The target is a bacterial methylated-DNA--protein-cysteine methyltransferase.

Target sequence: MTETNGARMTEMTEVATTYRHDLDSPIGPLVLLADSDGALTGLLYPGHRTIALAEGAVADPAPFRDVQTQLEEYFAGVRTTFDVRLAPVGTSFQRAAWEQLLLIPFGETRTYGQIADALGQPGAARAVGLANNRNPISIIVPCHRVIGAGGNLTGYGGGIDAKKFLLDLESRGSTLF

Starting binder sequence: QKALRVLRRLRRLVRAGDFDAAFEVLERERRKEQEAAARGINVRRARVFIALYERFLDFVREQKEAYEARQ

Folding the sequences together gives this model.
């Protein structure tokens, strides 16, 4: 009995990185990753835990021209929100946590506990911290806006200096000087 | 070249109350980027850094004013 092509349509279950583009930035070199449709799958710094996702990707700046412009405007201080299609790969919990991060406005912060509460899982702050650390799309999914209950900056995958820089940029320096 | 190193130095200077030195660091870094842009070298990048350093100058001015108001 021959299975139809439709029975093997599992190719729709995961998004794979196809393209990469390296971008210089005020916080150091960044790697942008996108799938074959141009949806962003990564925005990574050189030490990011998921930098291996960039392996095998084809270097092509074309899918990234719009997001690069938006990032340049953000770093220049004239953009506070992003209009970019995102396809981050992660567990259901990770994606739910990252969706909560997207709700944090520019210039605001939340604690890990506040994110856990928003997920309907009070007491899951540690798991939120792990998900925050594994965010594959830095800056645009604003993991830097999540801080510890005492105001500490742990849990950011881009390093403490980068997190301080981003928070300072968003607060015009008032929170970190 | 990285703005992170500039920001780290600025934090130390501002915390020490050495606002003149903080302004000098930022003005020097901004001038380097202005010169690169004038030569046509990485103009898009240079304009981002120039805008960033101008905002940092504003931040340092605000910190200086706040410090002086407390004295």
């Amino acid at each position: 009995m021959t299975e139809t092509n439709g029975a093997r349509m599992t190719e729709m279950t995961e998004v794979a990185t196809t393209y990469r583009h390296d971008l210089d930035s005020p916080i150091g070199p960044l790697v942008l990753l996108a799938d074959s449709d141009g949806a962003l799958t990564g925005l990574l710094y050189p030490g990011h835990r998921t930098i291996a996702l960039a392996e095998g990707a084809v270097a092509d700046p074309a899918p990234f021209r719009d997001v690069q412009t938006q990032l340049e405007e953000y770093f220049a201080g004239v953009r506070t929100t992003f209009d970019v299609r995102l396809a981050p790969v992660g567990t259901s919990f990770q994606r739910a946590a990252w969706e909560q991060l997207l709700l944090i406005p520019f210039g605001e912060t939340r604690t890990y506990g506040q994110i856990a509460d928003a997920l309907g899982q009070p007491g899951a702050a540690r798991a939120v911290g792990l998900a925050n650390n594994r965010n594959p799309i830095s800056i645009i999914v604003p993991c830097h806006r999540v801080i510890g209950a005492g105001g500490n900056l742990t849990g950011y995958g881009g390093g403490i200096d980068a997190k301080k820089f981003l928070l300072d940029l968003e607060s015009r320096g008032s929170t970190l000087f | 070249q990285k703005a992170l190193r500039v920001l780290r130095r600025l934090r130390r200077l501002v915390r020490a109350g050495d606002f003149d030195a903080a302004f000098e660091v930022l003005e020097r870094e901004r001038r380097k980027e202005q010169e690169a842009a004038a030569r046509g070298i990485n103009v898009r990048r240079a304009r981002v850094f120039i805008a960033l350093y101008e905002r940092f100058l504003d931040f340092v001015r605000e910190q200086k004013e706040a410090y002086e108001a407390r004295q």

All structures and outcomes here were computed, so every statement about binding is a prediction and not a measurement.

## Candidate 1: positions 11 and 49

Mutating the starting binder's Arg11 to Glu and Phe49 to Leu was expected to hurt binding greatly. The candidate could not be placed reliably on the target, leaving only the old contacts to reason from.

Arg11, in the binder's first helix, had lain against the target's Lys164 and Phe177 and hydrogen-bonded to the Lys164 backbone. Glutamate would remove the like-charge pairing with that lysine, but its side chain cannot donate such a bond. Phe49, in the third helix, had covered the target's Ser25 and Pro26, and leucine offers no flat ring to lay against a proline. Either loss may have mattered, and the starting design remained the running best.

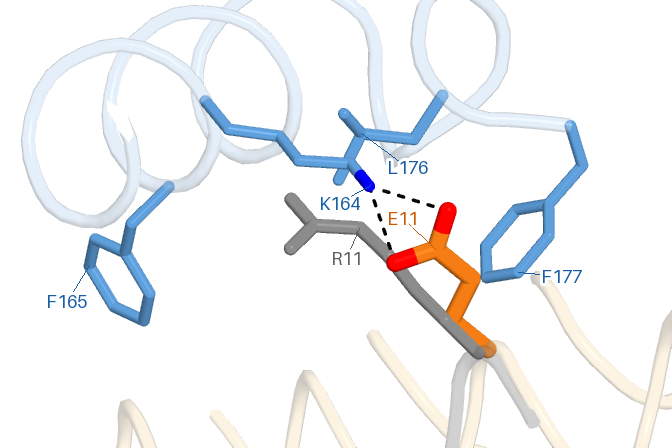
Arg11 to Glu beside the target's Lys164, Phe165, Leu176 and Phe177, with the old side chain in gray, the new one in orange and target residues in blue. Dashes in these pictures mark polar contacts in a single prediction; a bond that most other predictions lack is treated as absent in the text.

## Candidate 2: positions 48 and 59

The binder's Val48 to Tyr, together with Phe59 to His, was also expected to hurt badly. No dependable complex emerged, and both mutations were dropped.

Val48 had rested against Glu72 and Phe75 on a target helix, where a tyrosine ring may have been too bulky. Farther along the binder's third helix, Phe59 had leaned on the target's Arg172 and Gly173. Histidine keeps a ring but is more polar, and perhaps covered that loop less well.

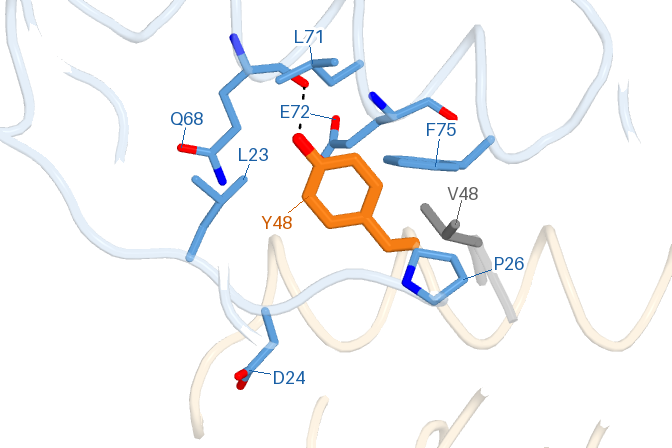
Val48 to Tyr among target residues including Pro26, Gln68, Glu72 and Phe75.

## Candidate 3: positions 10 and 44

With Leu10 changed to Pro and Arg44 to Asp, the binder was expected to suffer a large loss of affinity. Its position on the target became uncertain, and the running best stood.

Leu10 had only grazed the target's Phe177, but it sat within the first helix, and proline, which lacks a backbone NH, tends to break helices. Arg44 had formed a salt bridge with the target's Glu72, so aspartate would turn an attraction into a repulsion. Both are plausible causes.

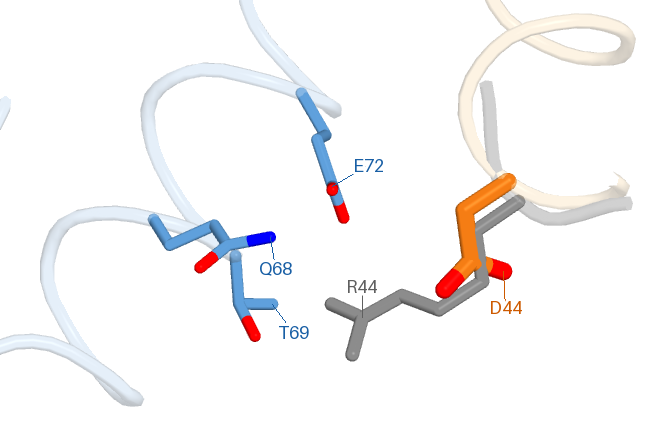
Arg44 to Asp, overlaid on the earlier design's pose, near the target's Gln68, Thr69 and Glu72.

## Candidate 4: positions 48 and 55

This candidate changed the binder's Val48 to Thr and Arg55 to Met, a pairing expected to hurt severely. It yielded no trustworthy binding arrangement and was set aside.

Threonine is about the size of valine but would present a hydroxyl to the target's Phe75 in place of a methyl group. Arg55 had touched the target's Gly77 while sitting near the similarly charged Arg172. Methionine would relieve that repulsion, yet offers little for hydrogen bonding. Removing an awkward charge was not enough, at least alongside Thr48.

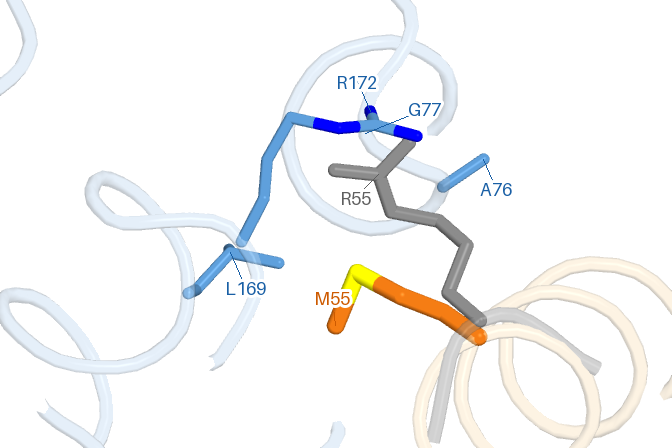
Arg55 to Met near the target's Ala76, Gly77, Leu169 and Arg172.

## Candidate 5: positions 55 and 59

Changing the binder's Arg55 to Gln and Phe59 to Met was expected to help a great deal. This candidate became the running best, and both mutations were carried forward.

Gln55 no longer put a positive charge beside the target's Arg172, and it hydrogen-bonded to the backbone of the target's Phe75 and Ala76. These residues lie at the end of a helix, where exposed carbonyl groups welcome a donor such as glutamine's amide. The flexible Met59 kept the contacts with the target's Arg172 and Gly173 and also reached Leu176.

Elsewhere, the binder's Gln63 gained a hydrogen bond to the target's Gly173 backbone, while Val48 lost touch with Phe75. Since the mutations came together, neither can claim the gain alone.

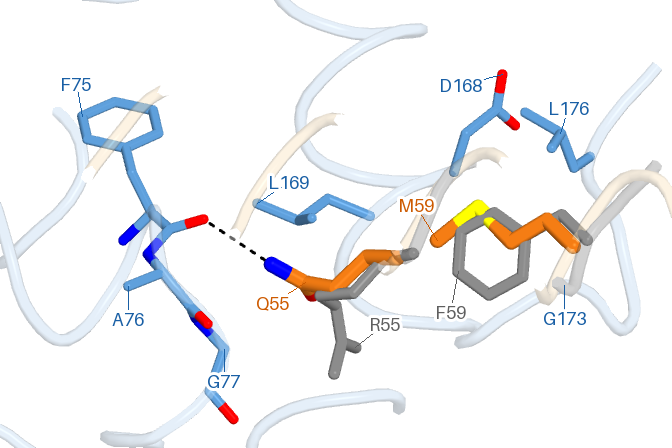
Arg55 to Gln and Phe59 to Met among target residues including Phe75, Ala76, Gly173 and Leu176.

## Candidate 6: positions 8 and 48

Arg8 to Lys and Val48 to Arg, made on the new running best, were expected to hurt heavily. The binder had no convincing placement, and neither mutation was kept.

Lysine would preserve the charge with which Arg8 had paired with the target's Asp161, though with less reach and fewer ways to hydrogen-bond. Arginine at 48 might seem a natural partner for the target's Glu72, which valine had touched. However, tyrosine, threonine and arginine had now all appeared here in poorer candidates, suggesting a site for something small and nonpolar, although each came with a second mutation.

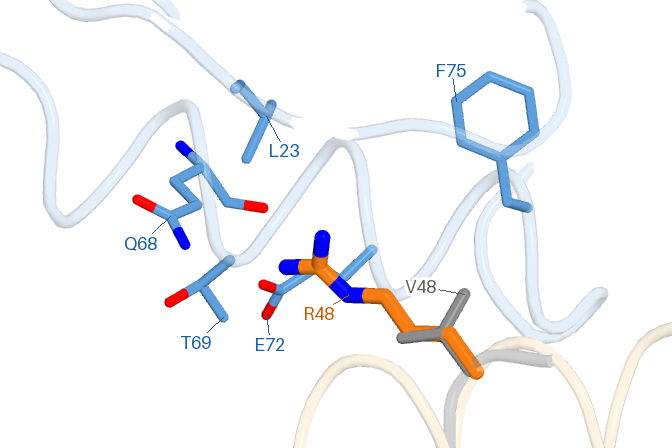
Val48 to Arg, overlaid on the earlier design's pose, near the target's Gln68, Thr69, Glu72 and Phe75.

## Candidate 7: positions 4 and 10

The binder's first helix received Leu4 to Phe and Leu10 to Arg, which were expected to hurt by a wide margin. The modelled complex was too uncertain to interpret, so the running best was unchanged.

Leu4 had nestled among the target's Ile27, Asp161 and Phe165, where a rigid ring may not have fitted. Leu10 now lay against the target's Phe177, and arginine would place a charge on that hydrophobic contact.

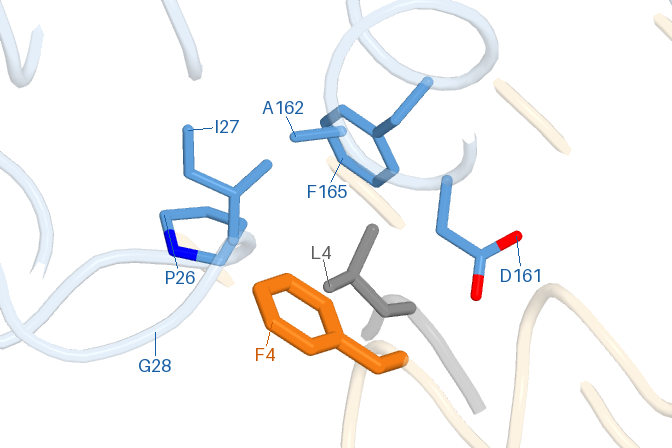
Leu4 to Phe, overlaid on the earlier design's pose, among target residues including Ile27, Asp161 and Phe165.

## Candidate 8: positions 11 and 39

Replacing the binder's Arg11 with Val and Arg39 with Ala was expected to hurt considerably, and the candidate was not adopted.

This time the contacts could be compared. In the running best, Arg11 had touched the target's Lys164 and Phe177 and formed a salt bridge with Asp168. The short valine kept only Phe177. New hydrogen bonds from the binder's Leu4 and Arg15, to the backbone of the target's Pro26 and Leu176 respectively, did not compensate.

Position 39, in the second helix, made no lasting contact with the target as either residue. That points toward position 11, though an effect of Ala39 on the binder's own fold cannot be excluded.

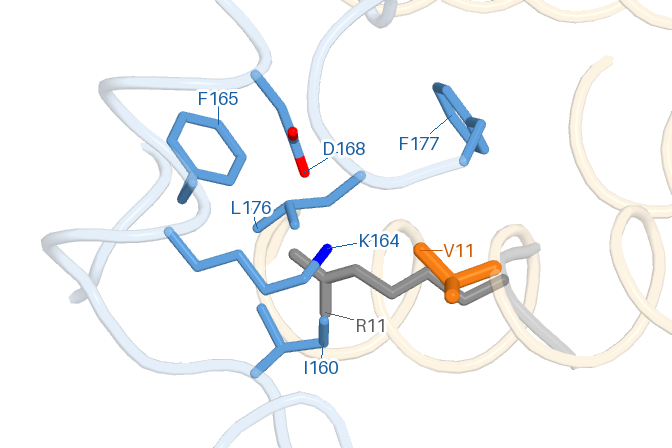
Arg11 to Val near target residues including Lys164, Asp168, Leu176 and Phe177.

## Candidate 9: positions 11 and 45

A steep drop in binding was expected when the binder's Arg11 became Tyr and Arg45 became Lys. No reliable complex was obtained, and the running best held.

Tyrosine is large, but it lacks the charge and flexibility that had let Arg11 pair with the target's Asp168 while lying along Lys164. Arg45 had formed a salt bridge with Asp24 on a target strand. Lysine could do likewise in principle, so any cost there would probably come from geometry.

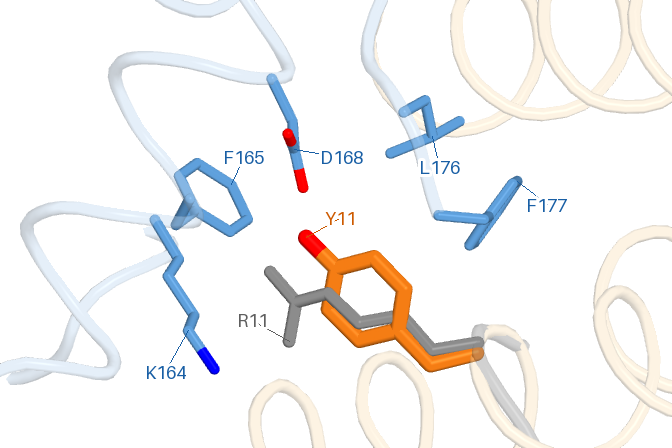
Arg11 to Tyr, overlaid on the earlier design's pose, near the target's Lys164, Asp168 and Phe177.

## Candidate 10: positions 14 and 51

Two enlargements in the binder, Val14 to Leu and Ala51 to Tyr, were expected to hurt sharply. The candidate found no well-defined place on the target and went no further.

Val14 had touched the target's Phe177, and Ala51 had sat against its Ala76. Contact between alanines implies closely approaching backbones, so tyrosine may have pushed the helices apart. The extra carbon at position 14 was a milder change whose share is unknown.

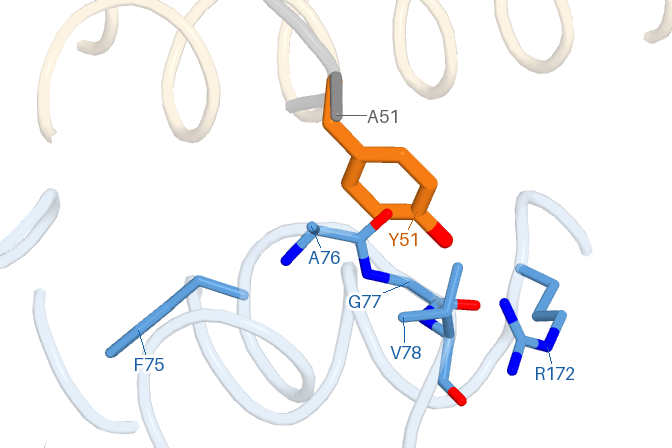
Ala51 to Tyr, overlaid on the earlier design's pose, near the target's Phe75, Ala76 and Gly77.

## Candidate 11: positions 3 and 55

The binder's Ala3 to Met, combined with Gln55 to Glu, was expected to hurt greatly and did not displace the running best.

Met3 touched the target's Pro26 and Phe165, just as alanine had. Glu55 gained a salt bridge with the target's Arg172 but gave up the hydrogen bonds to the Phe75 and Ala76 backbone, since a carboxylate cannot donate to carbonyls. The binder's Gln63 also lost its bond to the target's Gly173, while Val48 and Leu52 picked up contact with Phe75. The lost hydrogen bonds may have been worth more than these additions.

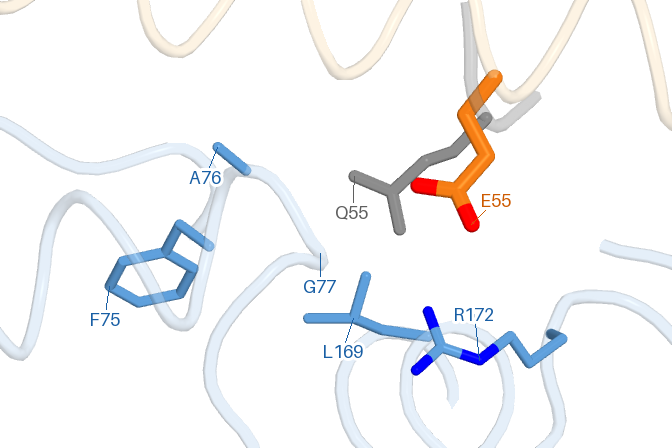
Gln55 to Glu near the target's Phe75, Ala76, Gly77, Leu169 and Arg172.

## Candidate 12: positions 4 and 55

Here the binder's Leu4 went to Ile and Gln55 again to Glu. The pair was expected to hurt badly and was discarded.

Ile4 retained leucine's contacts with the target's Ile27, Asp161 and Phe165. Glu55 once more traded its backbone hydrogen bonds for the Arg172 salt bridge. The binder's Gln63 again let go of the target's Gly173, and Arg11 lost contact with Lys164. The repeated pattern makes Glu55 the likelier cause, though it was never tested alone.

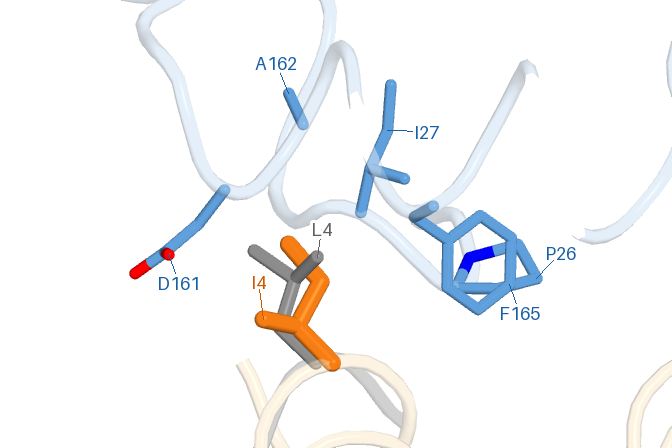
Leu4 to Ile among the target's Pro26, Ile27, Asp161, Ala162 and Phe165.

## Candidate 13: positions 11 and 51

Mutating the binder's Arg11 to Asn and Ala51 to Leu was expected to cost much of its affinity. The candidate's placement was unreliable, and the running best stayed.

Asparagine is probably too short to span the target's Lys164, Asp168 and Phe177 as arginine had. Leucine, like tyrosine before it, may have crowded the target's Ala76.

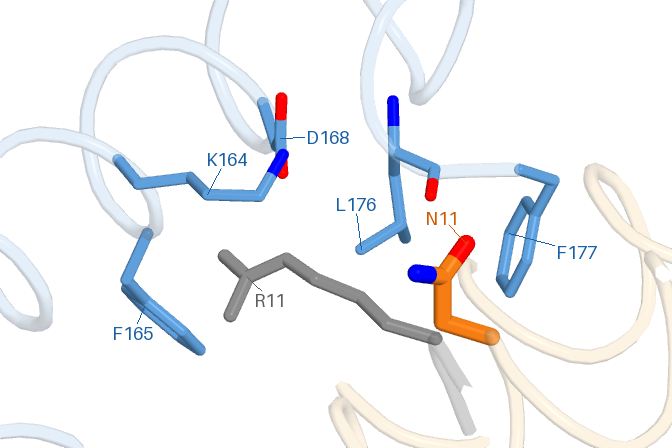
Arg11 to Asn near the target's Lys164, Phe165, Asp168, Leu176 and Phe177.

## Candidate 14: positions 2 and 7

Lys2 to Asn and Leu7 to Tyr in the binder were expected to help greatly. Both were carried forward in a new running best.

Lys2, in the loop before the first helix, had only brushed the target's Pro26, whereas Asn2 settled against Gly28. Leu7 had made nonpolar contact with the target's Phe165 and Phe177. Tyr7 kept Phe165, lay against Lys164 and Asp168, and hydrogen-bonded to Asp168 and the Lys164 backbone. A ring tipped with a hydroxyl seems well suited to a hydrophobic patch with a polar rim.

The binder's Arg11 gave up its Asp168 salt bridge and, like Arg15, bonded to the backbone of the target's Leu176. Arg15 also met Phe177. Arginine's value at position 11 may therefore lie in its reach and ability to donate hydrogen bonds, more than in one charge pair. Tyr7 had the richer new contacts, but its effect was not separated from that of Asn2.

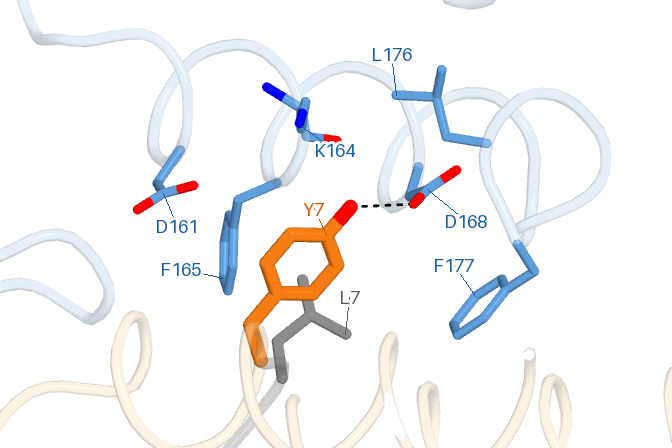
Leu7 to Tyr among target residues including Lys164, Phe165, Asp168 and Phe177.

## Candidate 15: positions 44 and 49

The binder's Arg44 to Leu and Phe49 to Asn were expected to hurt severely, and neither was retained.

Arg44 had lain along the target's Gln68 and Glu72, hydrogen-bonding to Thr69 and forming a salt bridge with Glu72. Leucine made no stable contact with this polar patch. Asn49 scarcely reached the target's Pro26, where phenylalanine had covered both it and Ser25. The binder's Asn2 also slipped off the target's Gly28. Both mutations removed contacts, so both may have contributed.

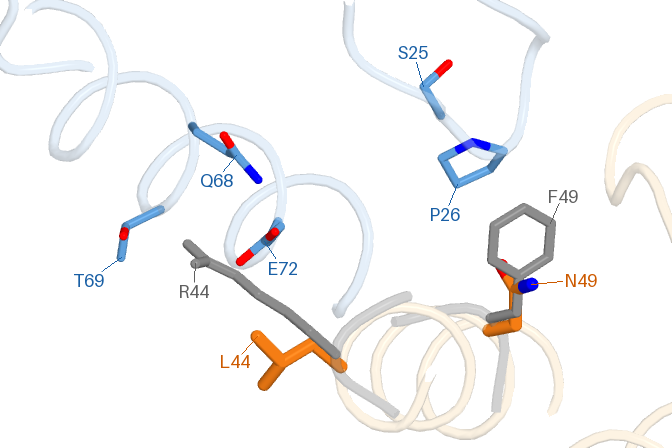
Arg44 to Leu and Phe49 to Asn near the target's Ser25, Pro26, Gln68, Thr69 and Glu72.

## What the predictions favored

The best design overall was candidate 14, carrying Lys2 to Asn, Leu7 to Tyr, Arg55 to Gln and Phe59 to Met. Its interface was modelled with confidence, and it was expected to bind far better than the starting design.

Final binder sequence: QNALRVYRRLRRLVRAGDFDAAFEVLERERRKEQEAAARGINVRRARVFIALYEQFLDMVREQKEAYEARQ

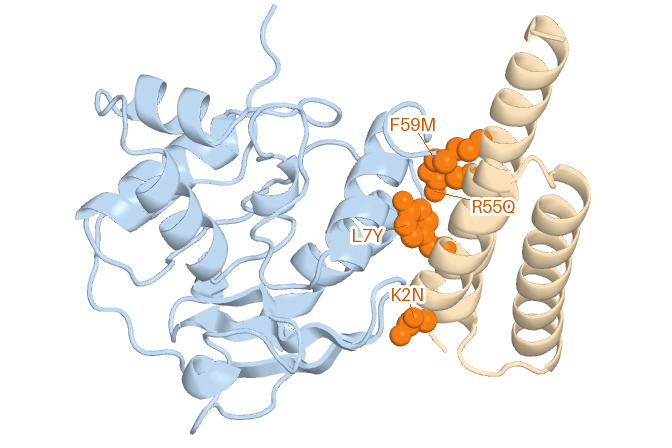
The whole final complex, with the target in pale blue, the binder in pale orange and side chains that differ from the start as orange spheres.

The predictions favored a binder that covered the target's Pro26, Ile27, Phe165 and Phe177 with hydrophobic side chains. Leu4, Leu10 and Val14 did this from the first helix, and Phe49, Leu52, Phe56 and the flexible Met59 from the third. Small nonpolar residues at binder positions 48 and 51 appeared to suit the close approach to the target's Glu72 and Ala76.

Around that core, they favored arginines at binder positions 8, 44 and 45, facing the target's Asp161, Glu72 and Asp24. They also favored hydrogen-bond donors that reached the target's backbone: Tyr7 to Lys164, Arg11 and Arg15 to Leu176, Gln55 to Phe75 and Ala76, and Gln63 to Gly173.

Because mutations always came in pairs, the warnings for individual binder positions are inferences. The predictions argued against bulk at 48 and 51, polarity at 48, proline in the first helix, and losing the ring at 49 or the arginines at 11 and 44. At 55, they favored a neutral amide bonded to the target's backbone over either charge, even one that formed a salt bridge.